# Shaping a nanobody against an anti-sigma factor antagonist

The target is an anti-sigma factor antagonist from Chlamydiota, possibly just one domain of it. The binder is a 125-residue nanobody. Every structure and outcome here is computed, and none has been tested by experiment.

Target sequence: MGVGLRIELEEVEQRVILRIDGRIDAASAPILDRKINSLIDEQHTHLILDFTRTDYLSSAGMRVLLSAIKKLKPQKGGVVLFGASEEVLEVIRMAGFDKIFRIYSSEKEALQHQSPSK

Starting nanobody: QVQLVESGGGVVQTGDSLMLSCTVSGHTSSIEATGWFRQTPRKQREFVAAIIVLVDFAIYGNSVKGRFTVSRDNAKNMVYLRMNSLKPEDTAVYFCAVKLDLTGNIAGPEEWNYWGQGTQVTVSS

Predicted complex (target, then binder):
């Protein structure tokens, strides 16, 4: 049984969105890591993460996101987040990562920033 | 078990440049960030700059952005702070520090786990 995290992939306008539901903590972060790495192996260079239903983001989760950014940098790819709650946004801002993570308020804005097929 | 030793402090004039160095040794595998704080008498330590190790990304305090550059030499386990366009307000003891966690307030001294002894920088008018 997953430890309070579910991830569903959805194709919208020829882009893949990871829809995250639950907590990203030390126990669940490996689930997100494996899903992200699978997408990178399938040559997705621009990852879009839907944080609308994300309840919590730990240091382990932060590391998963930073690792993805590092892996995608040589391919000029990246990670985009949208829909994060004010609580999750505060965790990111306090850590100083708000300029490392490209963060949008809505799915529409996130899709406008990403090219199809990536 | 992380040791930090700063060097490079001194007395300089307004407008000068100076580079500080920090040697990082010991159990370095858990380090998530390296950085610099500064402190004047009767004030709390002020965040100057940090590098997030995994992504080699620099974060700066507002008072030094555009003038200071933090960098690393991973092969030598060194962290540097290049300070340009120095002002009398930059006069302080500068501390090198390391952070073992990616959460918490980057600018909060209490979030940083190991500290050097500090090196004095004095900027004359």

Numbering runs sequentially along each chain, with no antibody scheme. The target's site combines a helix bearing Ser59, Met62, Arg63 and Leu66 with a second helix and loop running from Val91 to Ile100. The nanobody meets it with Glu32 in CDR1, residues between 52 and 59 in CDR2, and residues between 101 and 106 in CDR3.

Each round mutates the nanobody and compares the result with the baseline, the best design so far.

## 1. What do Ile52Tyr, Val55Gln and Asn105Lys do?

The original residues rest against the target's Phe97, Leu66 and Met94, respectively. The modelled interaction gets much weaker, so the starting design stays. Tyr52 and Gln55 form hydrogen bonds to the target backbone at Ala95 and Leu66, but the nanobody's Leu54 loses Arg63 and its Thr103 loses Met62. The larger, more polar side chains may cost more in fit than their bonds repay.

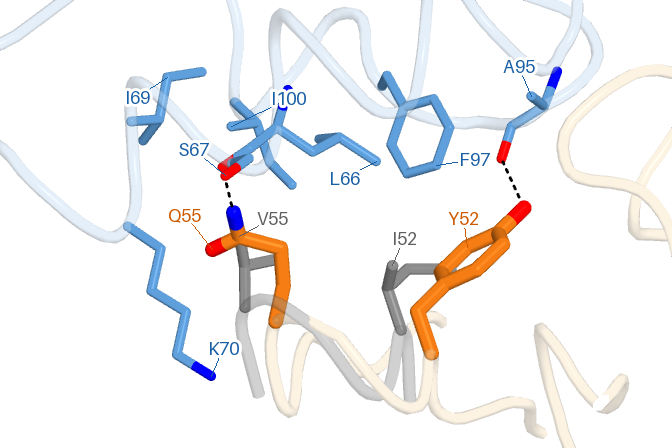
Val55Gln and Ile52Tyr near the target's Leu66, Lys70, Ala95 and Phe97, with old side chains gray, new ones orange and target residues blue. Here and below, any dashes link polar atoms that lie close in one sampled model; the description keeps to bonds found in a majority of the models.

## 2. How does the design fare with Phe57Ile, Asp101Leu and Gly104Asn?

Phe57 lies against the target's Ile100, while Asp101 only grazes Ser59 and Gly104 brushes Met94 and Ala95. This variant falls far behind in the prediction and is dropped. It has no reliable binding position, so its contacts cannot identify a cause.

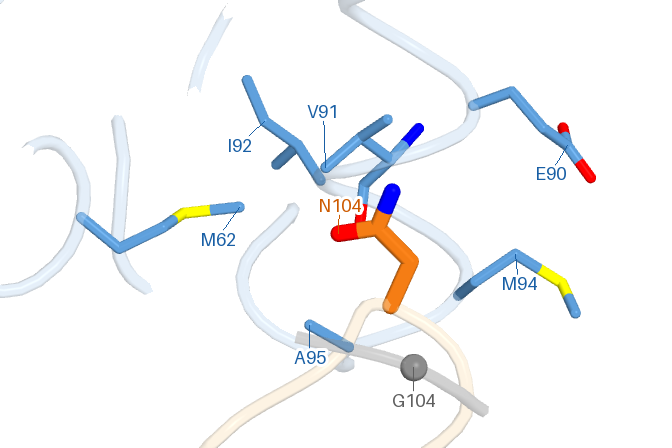
Gly104Asn, overlaid on the baseline pose, near the target's Val91, Met94 and Ala95.

## 3. What happens with Leu54Met?

Leu54 sits against the target's Arg63, Leu66 and Ser67. The prediction is essentially unchanged, and leucine stays. Methionine, similarly sized and nonpolar, reaches the same residues. The nanobody's Leu102 loses its contact with Met62 and its backbone hydrogen bond to Ser59, suggesting that this bond is not decisive.

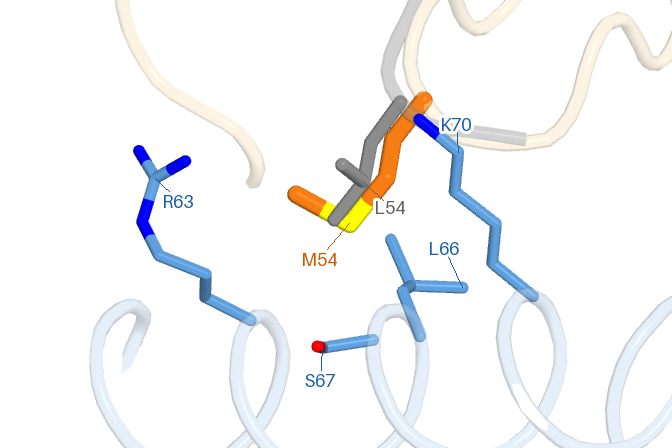
Leu54Met beside the target's Arg63, Leu66 and Ser67.

## 4. What follows from Glu32Asp, Ile52Leu and Leu54Gln?

Glu32 forms a salt bridge with the target's Arg63, Ile52 touches Phe97, and Leu54 lies along the helix at Leu66. The result is a far poorer predicted binder, and the baseline holds. No dependable complex emerges. Aspartate's shorter reach or glutamine's polarity could be responsible, as could leucine's different branching.

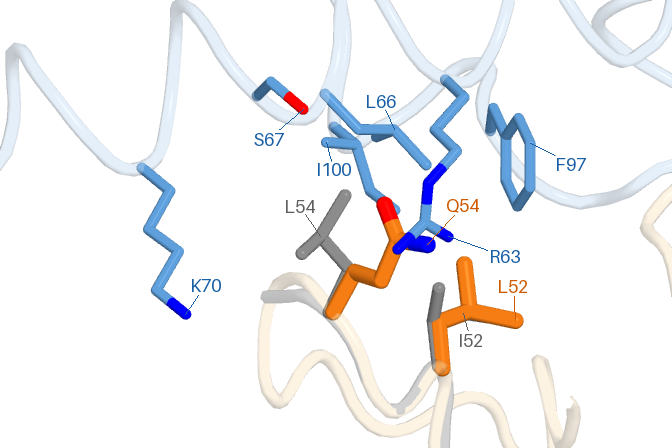
Leu54Gln and Ile52Leu, overlaid on the baseline pose, near the target's Arg63, Leu66 and Phe97.

## 5. What is the effect of Ile52Val, Leu102Val and Thr103Val?

Ile52 meets the target's Phe97. Leu102 contacts Met62, Arg63, Leu66 and Phe97, with a backbone hydrogen bond to Ser59, and Thr103 touches Ser59 and Met62. The modelled interaction gets stronger, and all three mutations enter the baseline.

Val52 and Val103 keep their predecessors' partners, while Val102 gives up Leu66 and the hydrogen bond. The nanobody's Ile59 gains Phe97, and its Leu54 slips away from Arg63 and Ser67. Swapping threonine's hydroxyl for a methyl may suit the greasy Met62, though no single mutation can be credited.

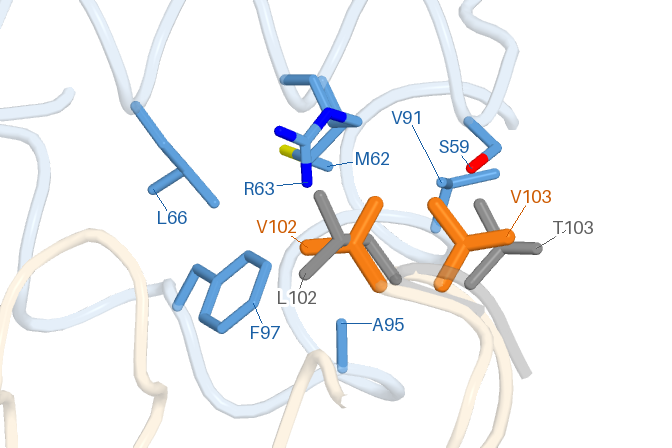
Leu102Val and Thr103Val near the target's Ser59, Met62, Leu66 and Phe97.

## 6. How does Ala58Pro compare?

Ala58, in CDR2, has no lasting contact with the target. The variant comes out about level in the prediction and is not kept. Proline also stays clear of the target, and some added packing between the nanobody's Glu32 and Arg63 makes no evident difference.

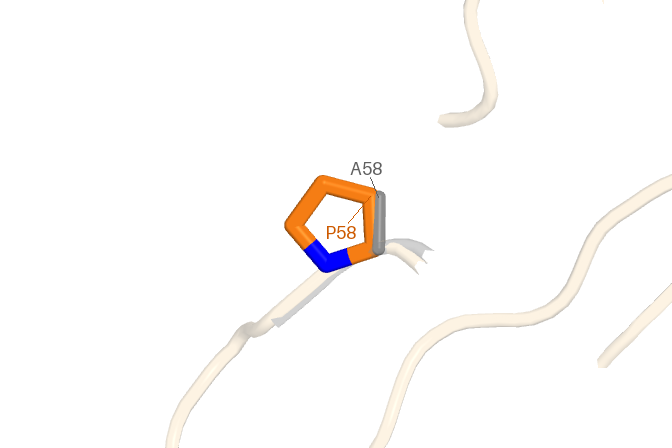
Ala58Pro, with no target residue close enough to draw.

## 7. What do Phe57Met, Ile59Ser and Val103Ala bring?

In the baseline, Phe57 leans on the target's Lys99 and Ile100, Ile59 on Gly96 and Phe97, and Val103 on Ser59 and Met62. Predicted binding weakens sharply, and the mutations are discarded. Met57 keeps only Ile100, the nanobody's new serine loses steady contact, and both Ala103 and Val102 lose Met62. These smaller side chains probably leave nonpolar surface uncovered.

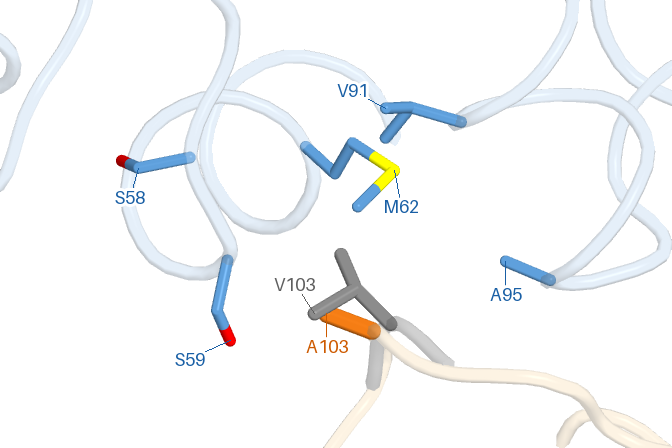
Val103Ala near the target's Ser59, Met62 and Val91.

## 8. Where do Leu54Val, Phe57His and Ile59Pro lead?

Leu54 now touches the target's Leu66 and Lys70, while Phe57 and Ile59 cover the loop from Gly96 to Ile100. This design comes out far behind in the prediction and is set aside. Val54 retains only Leu66, and Pro59 hardly reaches Gly96. His57 hydrogen-bonds to the Gly96 backbone and meets Phe97 and Ile100, but loses Lys99. As in round 1, a new hydrogen bond seems not to offset lost packing.

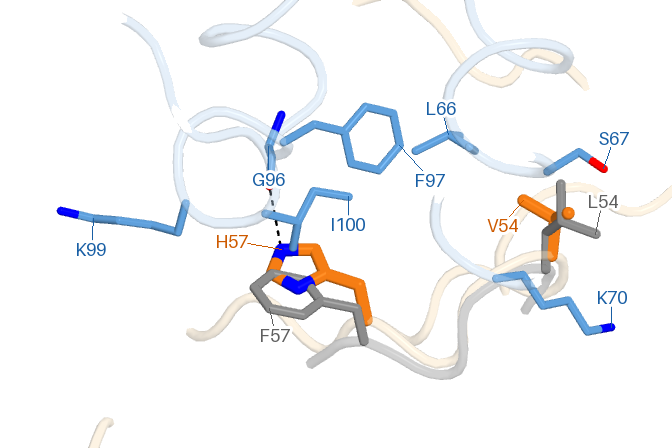
Phe57His and Leu54Val near the target's Leu66, Lys70, Gly96, Phe97 and Ile100.

## 9. What comes of Val55Tyr, Phe57Tyr and Gly104Ile?

Val55 nestles against the target's Leu66 and Ile69, Phe57 meets Lys99 and Ile100, and Gly104 skims Met94 and Ala95. The modelled interaction becomes much weaker, leaving the baseline in place. The nanobody's placement is uncertain. Every mutation adds bulk, so crowding is plausible.

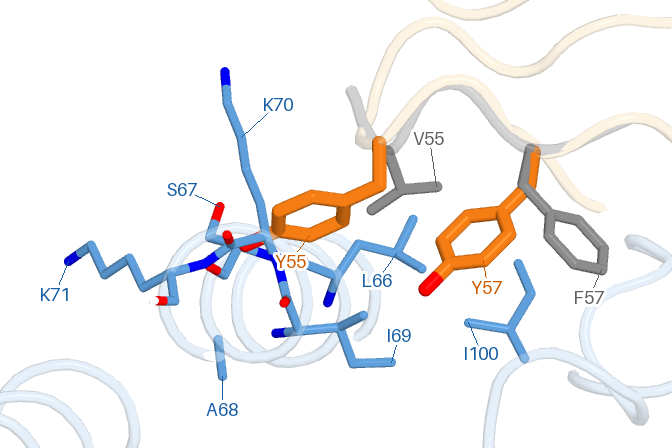
Val55Tyr and Phe57Tyr, overlaid on the baseline pose, near the target's Leu66, Ile69 and Ile100.

## 10. How do Val102His, Asn105Trp and Ile106Asn play out?

Val102 sits among the target's Ser59, Met62, Arg63 and Phe97, and Asn105 touches Met94. Ile106 contacts Ala95 and shares a backbone hydrogen bond with Met94. Together the mutations give a much poorer predicted binder, which is not kept. No convincing arrangement is found, perhaps because two nonpolar contacts turn polar while a large ring arrives between them.

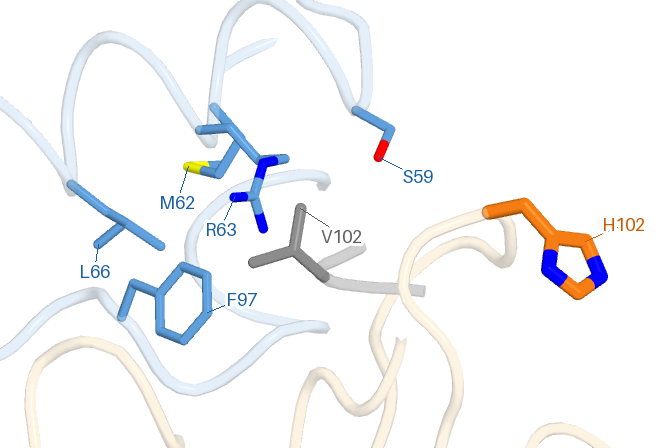
Val102His, overlaid on the baseline pose, near the target's Met62, Arg63 and Phe97.

## 11. What does Val102Leu do alone?

This restores the starting residue where valine touches the target's Ser59, Met62, Arg63 and Phe97. Predicted binding hardly moves, and valine stays. Leucine gains Leu66 but loses Ser59, and the nanobody's Ile59 loses Phe97. Either aliphatic residue seems to fit, which suggests that round 5's gain owes more to position 52 or 103.

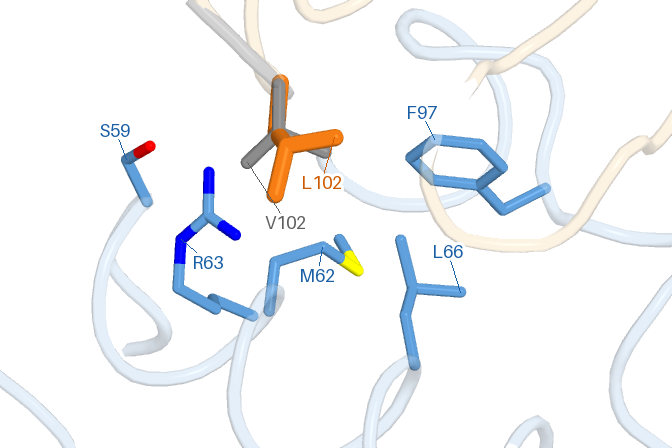
Val102Leu among the target's Ser59, Met62, Arg63, Leu66 and Phe97.

## 12. What happens with Gly104Phe?

Gly104 makes only glancing contact with the target's Met94 and Ala95. With this one mutation the design drops far behind in the prediction, so glycine remains. The model cannot settle on a complex. There may be no room for a side chain, or CDR3 may need a backbone bend that glycine permits. Either would also fit rounds 2 and 9.

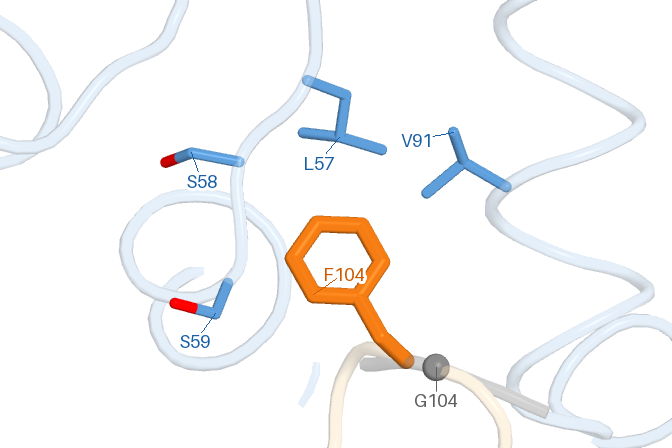
Gly104Phe near the target's Leu57, Ser58, Ser59 and Val91.

## 13. What do Val55Glu, Val102Thr and Asn105Arg change?

Val55 contacts the target's Leu66 and Ile69, Val102 lies by Met62 and Phe97, and Asn105 meets Met94. The modelled interaction is far weaker, and the baseline stands. Without a trustworthy pose the cause is unclear, but two charges and a hydroxyl would be costly to bury against these nonpolar residues.

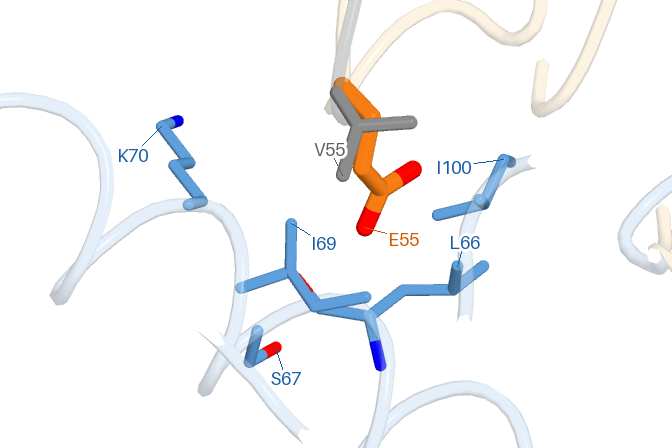
Val55Glu, overlaid on the baseline pose, near the target's Leu66, Ile69 and Lys70.

## 14. How do Phe57Leu, Val103Ser and Gly104Pro fare?

Phe57 covers the target's Lys99 and Ile100, Val103 meets Ser59 and Met62, and Gly104 lies lightly by Met94 and Ala95. The variant is a far poorer predicted binder and goes no further. Its position on the target is unresolved. Losing glycine might be enough, though the other mutations also remove nonpolar surface.

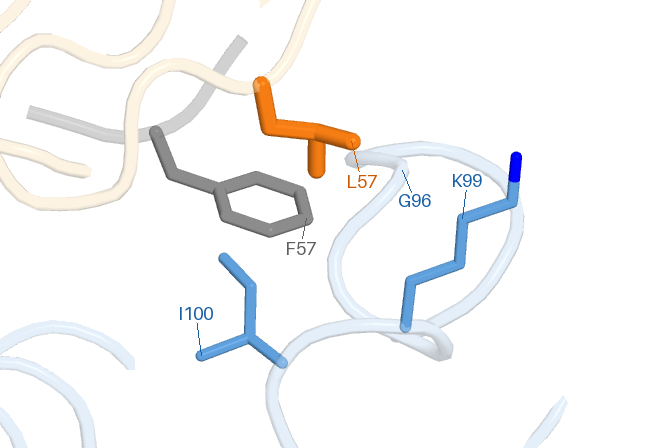
Phe57Leu near the target's Gly96, Lys99 and Ile100.

## 15. What is the effect of Ile106Val?

Ile106 rests on the target's Ala95, and its backbone hydrogen-bonds to that of Met94. The mutant comes out ahead in the prediction and becomes the baseline. Valine keeps both interactions, while Phe97 trades contact with the nanobody's Ile59 for its Phe57. The shorter side chain may let the loops settle more closely, but the contacts do not clearly explain the gain.

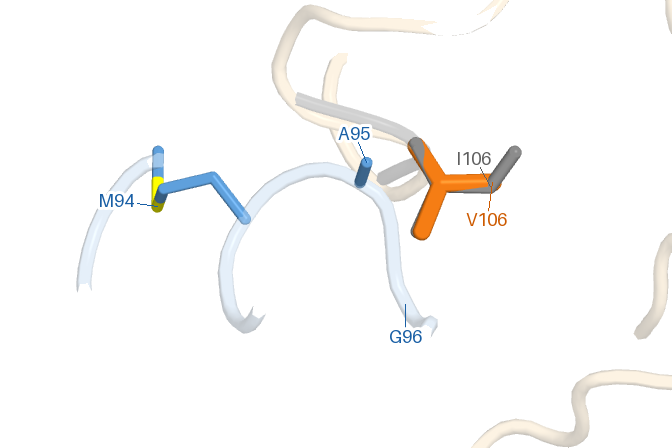
Ile106Val beside the target's Met94, Ala95 and Gly96.

## 16. What follows from Ala33Phe, Val53Pro and Val102Leu?

Neither Ala33 nor Val53 touches the target consistently, while Val102 contacts Ser59, Met62, Arg63 and Phe97. The modelled interaction strengthens, and all three mutations are kept.

Phe33 reaches the target's Phe97, pairing two aromatic rings. Leu102 regains Leu66 and the backbone hydrogen bond to Ser59. Pro53 makes no steady contact but may stiffen CDR2. Since leucine alone was neutral in round 11, the new ring is an appealing explanation, though its effect is not isolated.

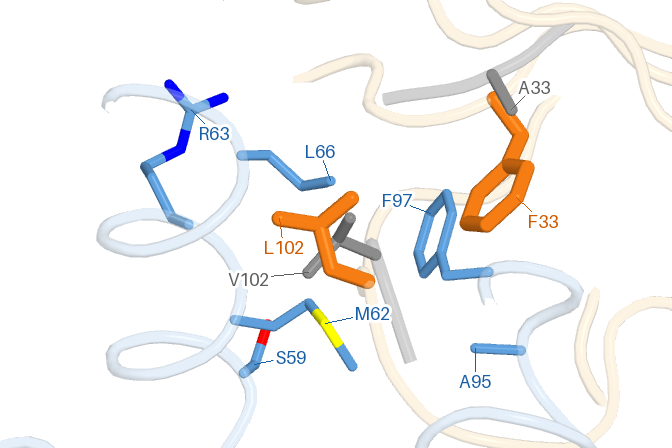
Val102Leu and Ala33Phe near the target's Ser59, Met62, Leu66 and Phe97.

## Which design comes out best?

The round 16 design does, with a confidently modelled interface and far stronger predicted binding than the start. It carries Ala33Phe, Ile52Val, Val53Pro, Thr103Val and Ile106Val.

Final nanobody: QVQLVESGGGVVQTGDSLMLSCTVSGHTSSIEFTGWFRQTPRKQREFVAAIVPLVDFAIYGNSVKGRFTVSRDNAKNMVYLRMNSLKPEDTAVYFCAVKLDLVGNVAGPEEWNYWGQGTQVTVSS

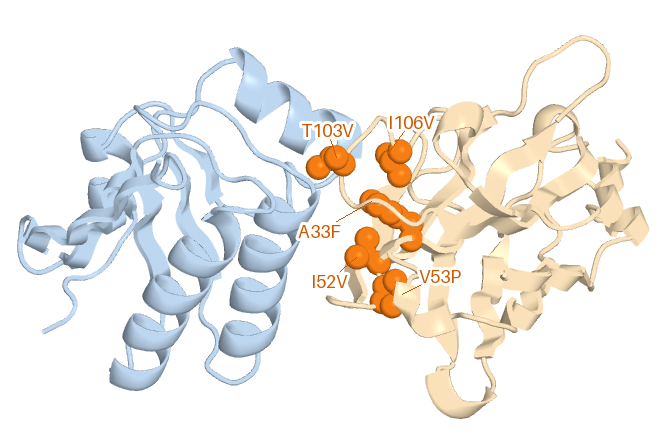
The final complex, with the target pale blue, the nanobody pale orange and side chains that differ from the start as orange spheres.

## What does this target want from a binder?

The predictions favor close nonpolar cover of the target's Met62, Leu66 and Phe97. The nanobody's Phe33, Val52, Phe57 and Leu102 surround Phe97, with leucine or valine acceptable at 102. Leucine or methionine at 54 and the compact Val55 cover Leu66. Val103 meets Met62 and Val91, Ile59 lies over Gly96, and valine is preferred to isoleucine at 106, beside Ala95.

Polar links complete the modelled interface: the nanobody's Glu32 pairs with Arg63, Asp101 and the Leu102 backbone bond to Ser59, and the Val106 backbone bonds to Met94.

The predictions argue for keeping Gly104, where phenylalanine alone is very damaging. They also disfavor replacing Phe57, putting polar or bulky residues at 55, enlarging Asn105, and trading packing for hydrogen bonds, although those lessons come only from combined mutations.